# Reading a minibinder interface on a bacterial toxin 50 domain-containing protein

The starting design was a 66-residue minibinder that laid two helices against its target, a bacterial toxin 50 domain-containing protein from Eubacteriales. All structures and binding outcomes here were computed, and none was measured experimentally.

Target sequence: MPQISASTITKKIANGEYSLKLSQQQYDKHRNGTRDYERYKEQRERKGYGPQSRLLINKEESQEIIVKQSGTGIIKIRKDGSPTNIEQITCDRVIGEYYQKGKWVSTNKAAIHHGRRESHLVPIKGSNYD

Starting binder sequence: MSKKEKNLSKKQKKILRKIIKRYLEINIALFLMKMDAKKLGADPKAVKLIDQIMSPLAKINMLIMN

On the binder's first helix, Tyr23 and Asn27 hydrogen-bonded to the backbone of target Val67 and Lys68, respectively. Binder Leu24 rested against target Ile13 and Ala14, and binder Phe31 against target Thr72. From the second helix, Ala58, Asn61 and Met62 gathered around target Val67, while Asp51 and Ser55 made polar contacts with target Lys68.

Each candidate was built from the best design so far, called the reference, and compared with it.

## The second helix and the binder's C-terminus

S55T+N66D, applied to the starting binder, yielded a tighter predicted binder. Binder Thr55 kept serine's hydrogen bond to target Lys68 while adding a methyl group, and the terminal residue had no lasting contact before or after. The contacts did not explain the gain. Both mutations entered the reference.

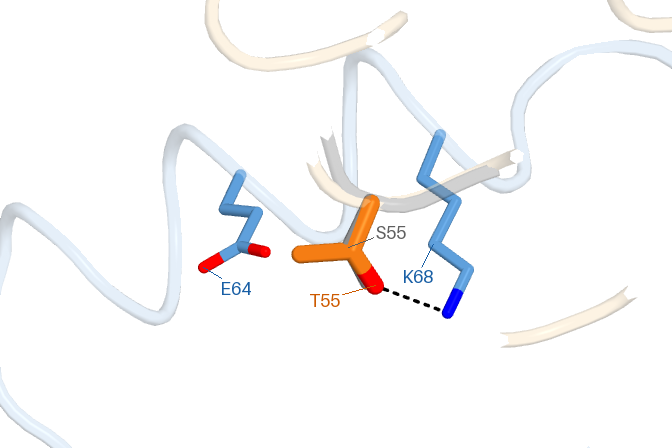
S55T beside target Glu64 and Lys68, with the old side chain gray, the new one orange and target residues blue. Dashes in these pictures mark polar contacts in a single prediction; the text goes by what most predictions agree on, which may be fewer bonds.

Taken together, N7K+K39E+N61Q appeared to disfavor predicted binding strongly. Of these binder positions, only Asn61 had steadily touched the target, at Val67. The candidate could not be placed reliably, so the longer amide could not be judged apart from the charge changes elsewhere. The reference stayed.

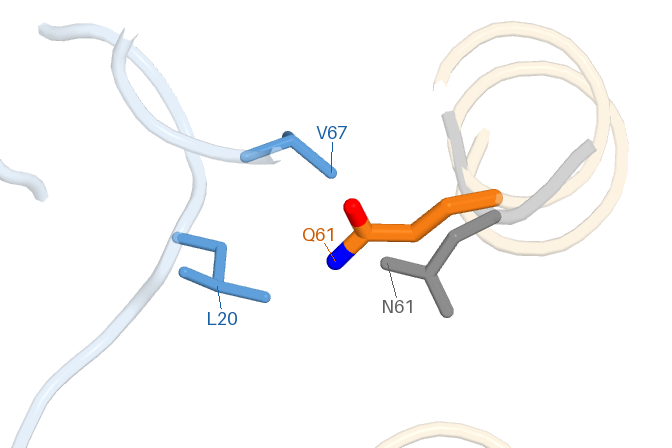
N61Q near target Leu20 and Val67, overlaid on the reference pose.

With R17T+F31Y+M65W+D66E in place, predicted binding was much weaker than for the reference. Binder Phe31 had leaned on target Thr72, and binder Met65 on target Leu20 and Val67; the other sites made little or no contact. A rigid tryptophan may have fitted poorly where methionine could bend, but no dependable pose emerged, and the set was dropped.

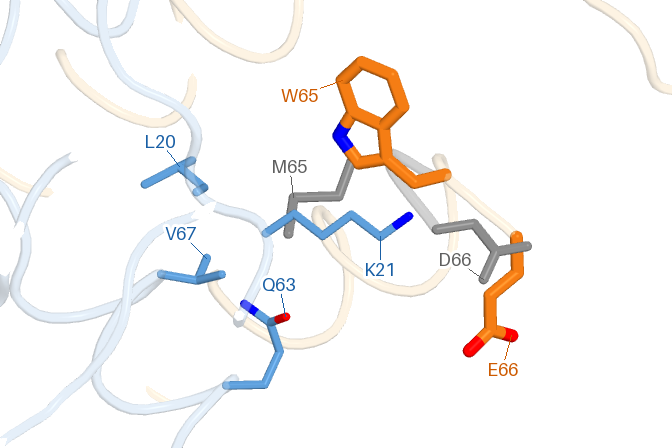
M65W+D66E on the reference pose, with target Leu20, Lys21, Gln63 and Val67.

## Around target Val67 and Lys68

The predicted interface for Y23F+M54E was far worse than that of the reference. Phenylalanine lacked the hydroxyl with which binder Tyr23 had bonded to the backbone of target Val67. Glutamate put a charge where binder Met54 had lain against target Lys68. Despite the possible charge pairing, the candidate found no convincing placement and was discarded.

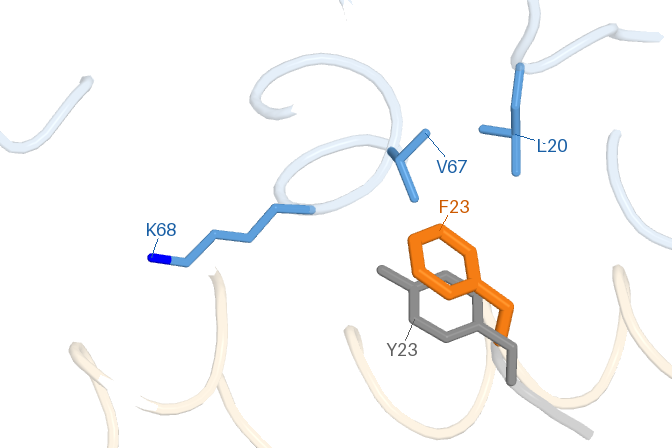
Y23F superimposed on the reference pose, beside target Leu20, Val67 and Lys68.

The model indicated that F31T+A58R greatly weakened the interface. Binder Ala58 had nestled against target Val67 and Lys68, where arginine plausibly lacked room and faced a like charge. Threonine also removed the binder's ring from beside target Thr72. The binding geometry became uncertain, and neither mutation was kept.

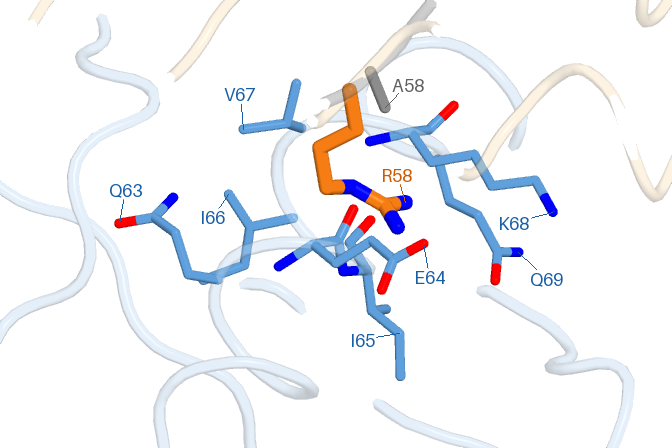
A58R on the reference pose, alongside target Gln63 through Gln69.

I20Y+T55Q yielded a much looser binder in the prediction. Binder Ile20 had only grazed target Ile13 and Leu20, while binder Thr55 had hydrogen-bonded to target Lys68. Tyrosine's bulk or glutamine's longer reach may have spoiled the fit, though there was no reliable pose to check. The reference was unchanged.

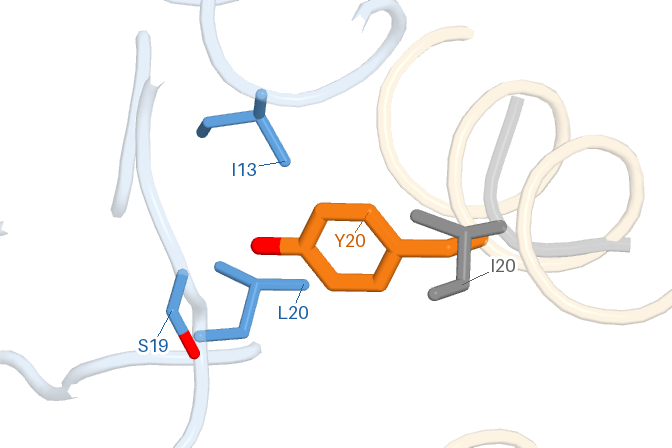
I20Y overlaid on the reference pose, near target Ile13, Ser19 and Leu20.

As a pair, F31I+M62S appeared to disfavor modelled binding heavily. Binder Met62 had stretched across target Gln63, Glu64 and Val67, a surface that serine was probably too short to cover. The binder also lost its aromatic partner for target Thr72. The candidate had no well-defined placement and was set aside.

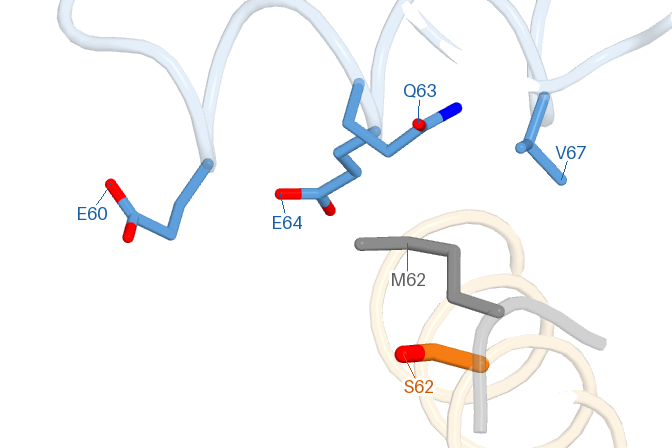
M62S on the reference pose, with target Glu60, Gln63, Glu64 and Val67.

With K21N+N27H+M62A+M65F in place, computed binding was far weaker. Every mutation altered a contact: binder Lys21 had met target Ala14, Asn27 had bonded to the target's Lys68 backbone, and both methionines had touched target Val67. Enlarging one methionine site while shrinking the other may have disrupted their shared surface. No trustworthy pose resulted, and nothing was retained.

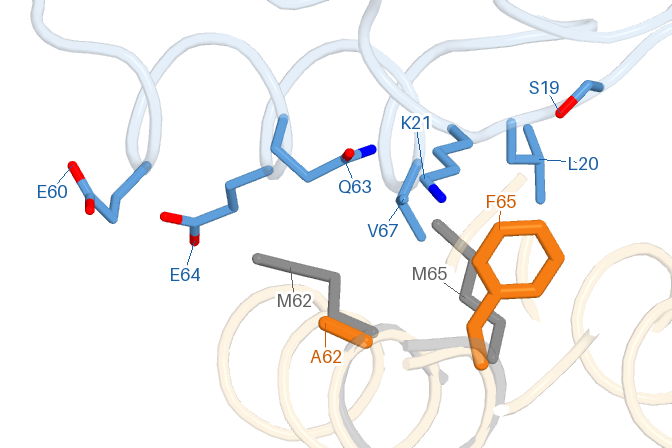
M65F+M62A laid onto the reference pose, near target Leu20, Lys21, Gln63, Glu64 and Val67.

For F31S+T55K+A58F, the predicted interface was much poorer than the reference's. Lysine replaced the binder's hydrogen-bond partner for target Lys68 with a like charge, and serine removed the ring next to target Thr72. Phenylalanine at binder position 58, like arginine earlier, may have crowded target Val67. The complex was left unresolved and the set rejected.

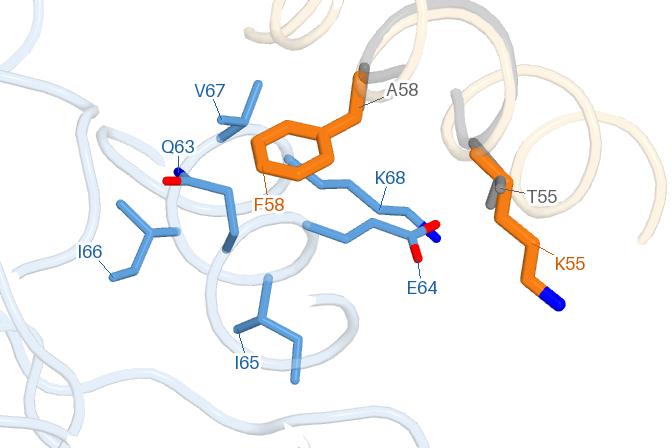
A58F+T55K on the reference pose, beside target Gln63 through Lys68.

## The patch at target Thr10, Ile13 and Ala14

According to the model, K6I+L24F+D66F sharply weakened the interface. Binder Leu24 had fitted against target Thr10, Ile13 and Ala14, whereas the two loop positions had no regular partners. An oversized ring was one possible cause, and exposed hydrophobic side chains another. The candidate lacked a credible pose and went no further.

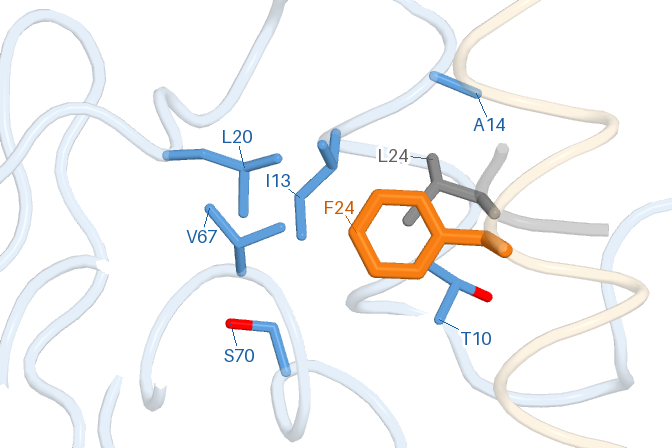
L24F among target Thr10, Ile13, Ala14, Leu20, Val67 and Ser70.

L24Y+N27E+N61V+M65F, applied to the reference, yielded a far looser predicted binder. A ring again replaced binder Leu24, and glutamate could not donate a hydrogen bond to the target's Lys68 backbone as asparagine could. The other mutations reshaped side chains that had touched target Val67. No firm placement emerged, and the reference stood.

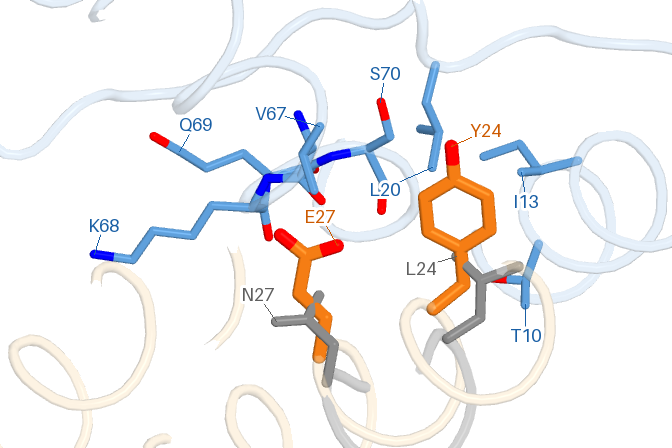
L24Y+N27E overlaid on the reference pose, with target Thr10, Ile13, Leu20 and Val67 through Ser70.

## The interface rim and the approach to target Lys68

Taken together, I20T+L32H+M54R appeared to favor binding in the model. Binder Arg54 lay along target Lys68 as methionine had, and added a hydrogen bond to its backbone. Binder Thr20 still only brushed the target, and His32 had no steady contact. Elsewhere, binder Met65 reached target Lys21, while binder Asp51 lost its salt bridge to target Lys68. Arginine's long stem and hydrogen-donating tip offered a plausible explanation, though its effect was not isolated. All three mutations were carried forward.

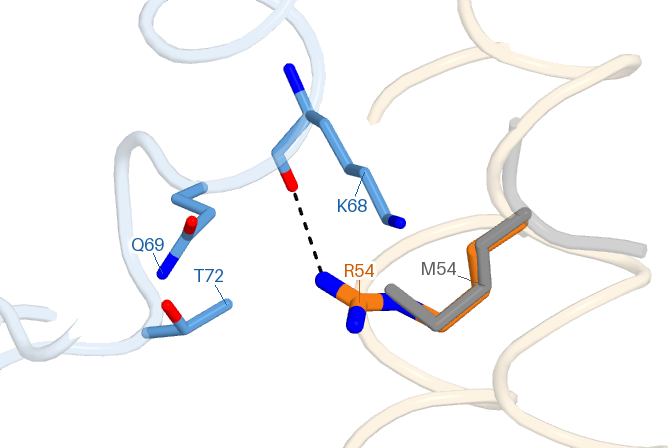
M54R beside target Lys68, Gln69 and Thr72.

With K6E+K21A+P56T in place, predicted binding was stronger than for the updated reference. Binder Ala21 touched target Ala14 more lightly than lysine had, and positions 6 and 56 remained without stable partners. Binder Leu24 regained contact with target Thr10, and binder Asp51 recovered its salt bridge to target Lys68, although binder Arg54 now sat near that lysine's positive charge. Removing a proline may have made the second helix more regular. This candidate became the reference.

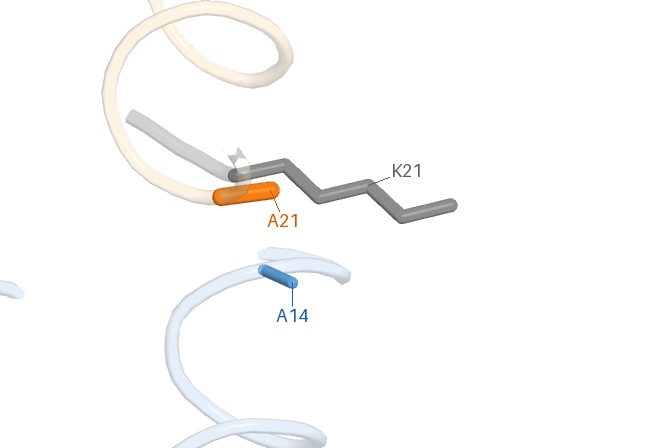
K21A next to target Ala14.

The computed interface for E5R+F31L+R54N was far worse than that of the reference. Asparagine was probably too short to reproduce binder Arg54's packing and backbone bond at target Lys68, and leucine offered target Thr72 no flat ring. Binder Glu5 had made no persistent contact. The candidate could not be positioned with confidence and was dropped.

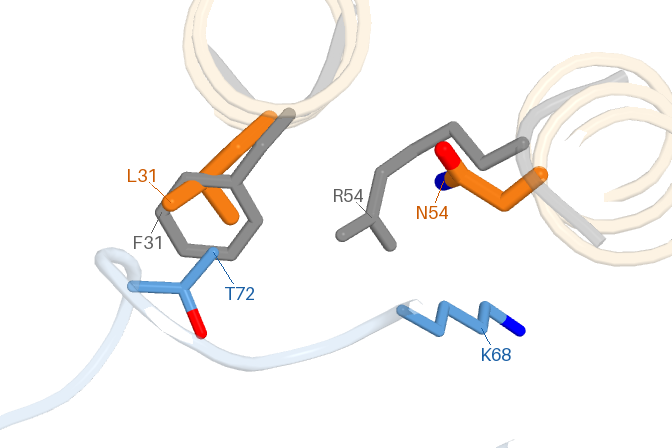
R54N+F31L on the reference pose, with target Lys68 and Thr72.

The model indicated that S2T+I28L+L49E+N61Q strengthened the interface. Binder Gln61 settled against target Val67, which Asn61 had by then only skimmed, and binder Met65 gained contact with target Gln63. Binder Leu28 sat more loosely on target Thr10 and Gly71 than isoleucine had, while positions 2 and 49 remained peripheral. Glutamine's extra reach may have helped, although its presence in an earlier losing candidate suggested that the surrounding sequence mattered. All four mutations joined the reference.

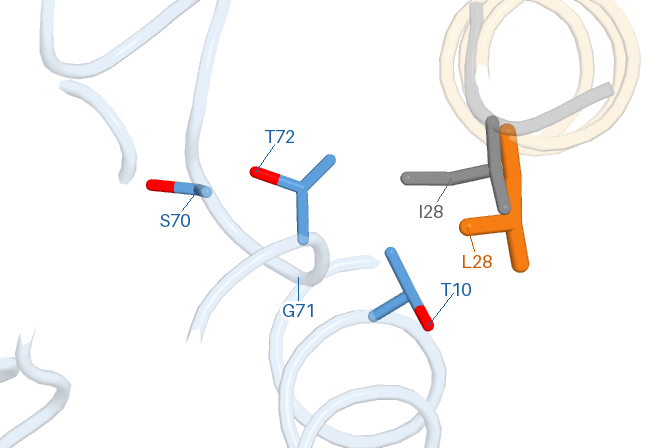
I28L near target Thr10, Ser70, Gly71 and Thr72.

## Polar contacts along the target's helices

T2S+H32L+T55D+Q61L yielded a much looser predicted binder. Binder Asp55 formed a salt bridge with target Lys68 but also approached the negative charge of target Glu64. Binder Asp51 lost its own bridge, along with its proximity to target Asp92, and binder Met65 left target Gln63. Binder Leu61 still met target Val67, Ala21 gained packing on target Ala14, and contacts at positions 2 and 32 were unchanged. The new salt bridge may simply have displaced the old one while adding repulsion. The set was not kept.

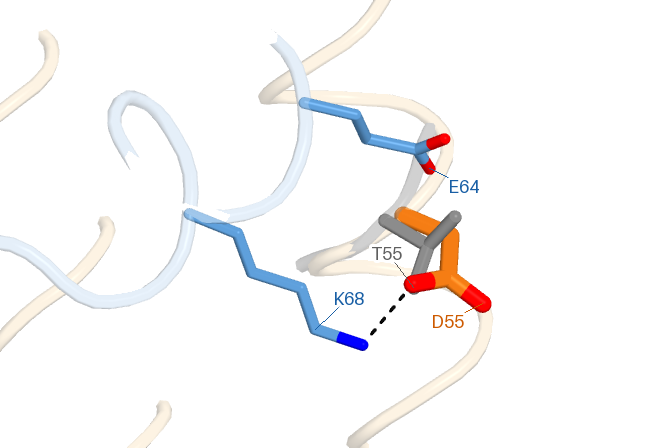
T55D with target Glu64 and Lys68.

In combination, R17N+N27Q+R54K appeared to disfavor predicted binding strongly. Binder Arg17 had hydrogen-bonded to the backbone of target Asn15, and binder Asn27 and Arg54 to that of target Lys68. None of the replacements kept its bond: Asn17 and Gln27 made only glancing contacts, and Lys54 retained only packing. Even conservative swaps seemed unable to supply the required geometry, and the reference stayed.

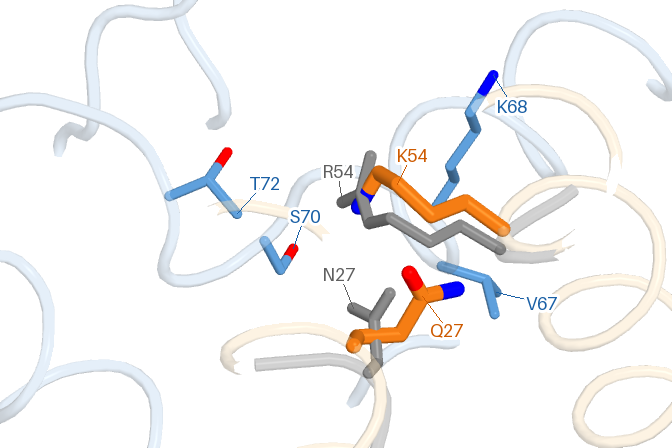
R54K+N27Q beside target Val67, Lys68, Ser70 and Thr72.

## The interface as a whole

The best design combined S55T+N66D, I20T+L32H+M54R, K6E+K21A+P56T and S2T+I28L+L49E+N61Q. Its interface was confidently modelled and was predicted to be far better than the starting one.

Final binder sequence: MTKKEENLSKKQKKILRKITARYLEINLALFHMKMDAKKLGADPKAVKEIDQIRTTLAKIQMLIMD

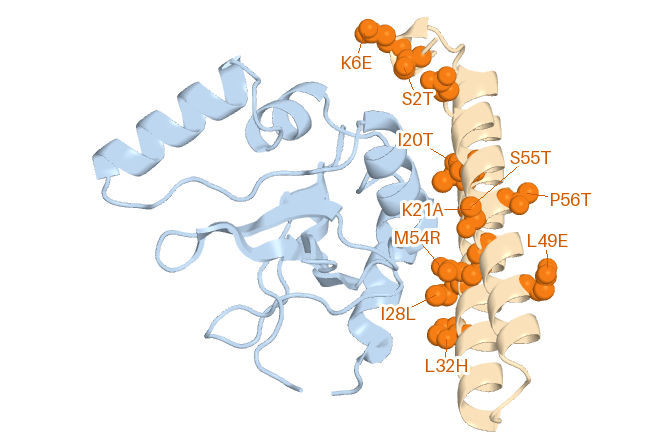
The final complex, with the target pale blue, the binder pale orange and side chains that differ from the start as orange spheres.

The predictions favored a binder that surrounded target Val67 and Lys68 and hydrogen-bonded to their backbone through Tyr23, Asn27 and Arg54, with binder Arg17 bonding to the backbone of target Asn15. The target's Lys68 was well served by an acidic Asp51 and a small, neutral Thr55 on the binder. For packing, the favored binder offered an aliphatic Leu24, an aromatic Phe31, a tiny Ala58, Lys59 against target Glu64, and flexible Gln61, Met62 and Met65 around target Val67.

The predictions argued against rings at binder positions 24 and 65, bulk at 58, short side chains at 62, charged or long ones at 55, any of the tested replacements for Phe31, and loss of the hydrogen bonds to the target's backbone. Because every candidate carried several mutations, these preferences remained inferences about the individual positions.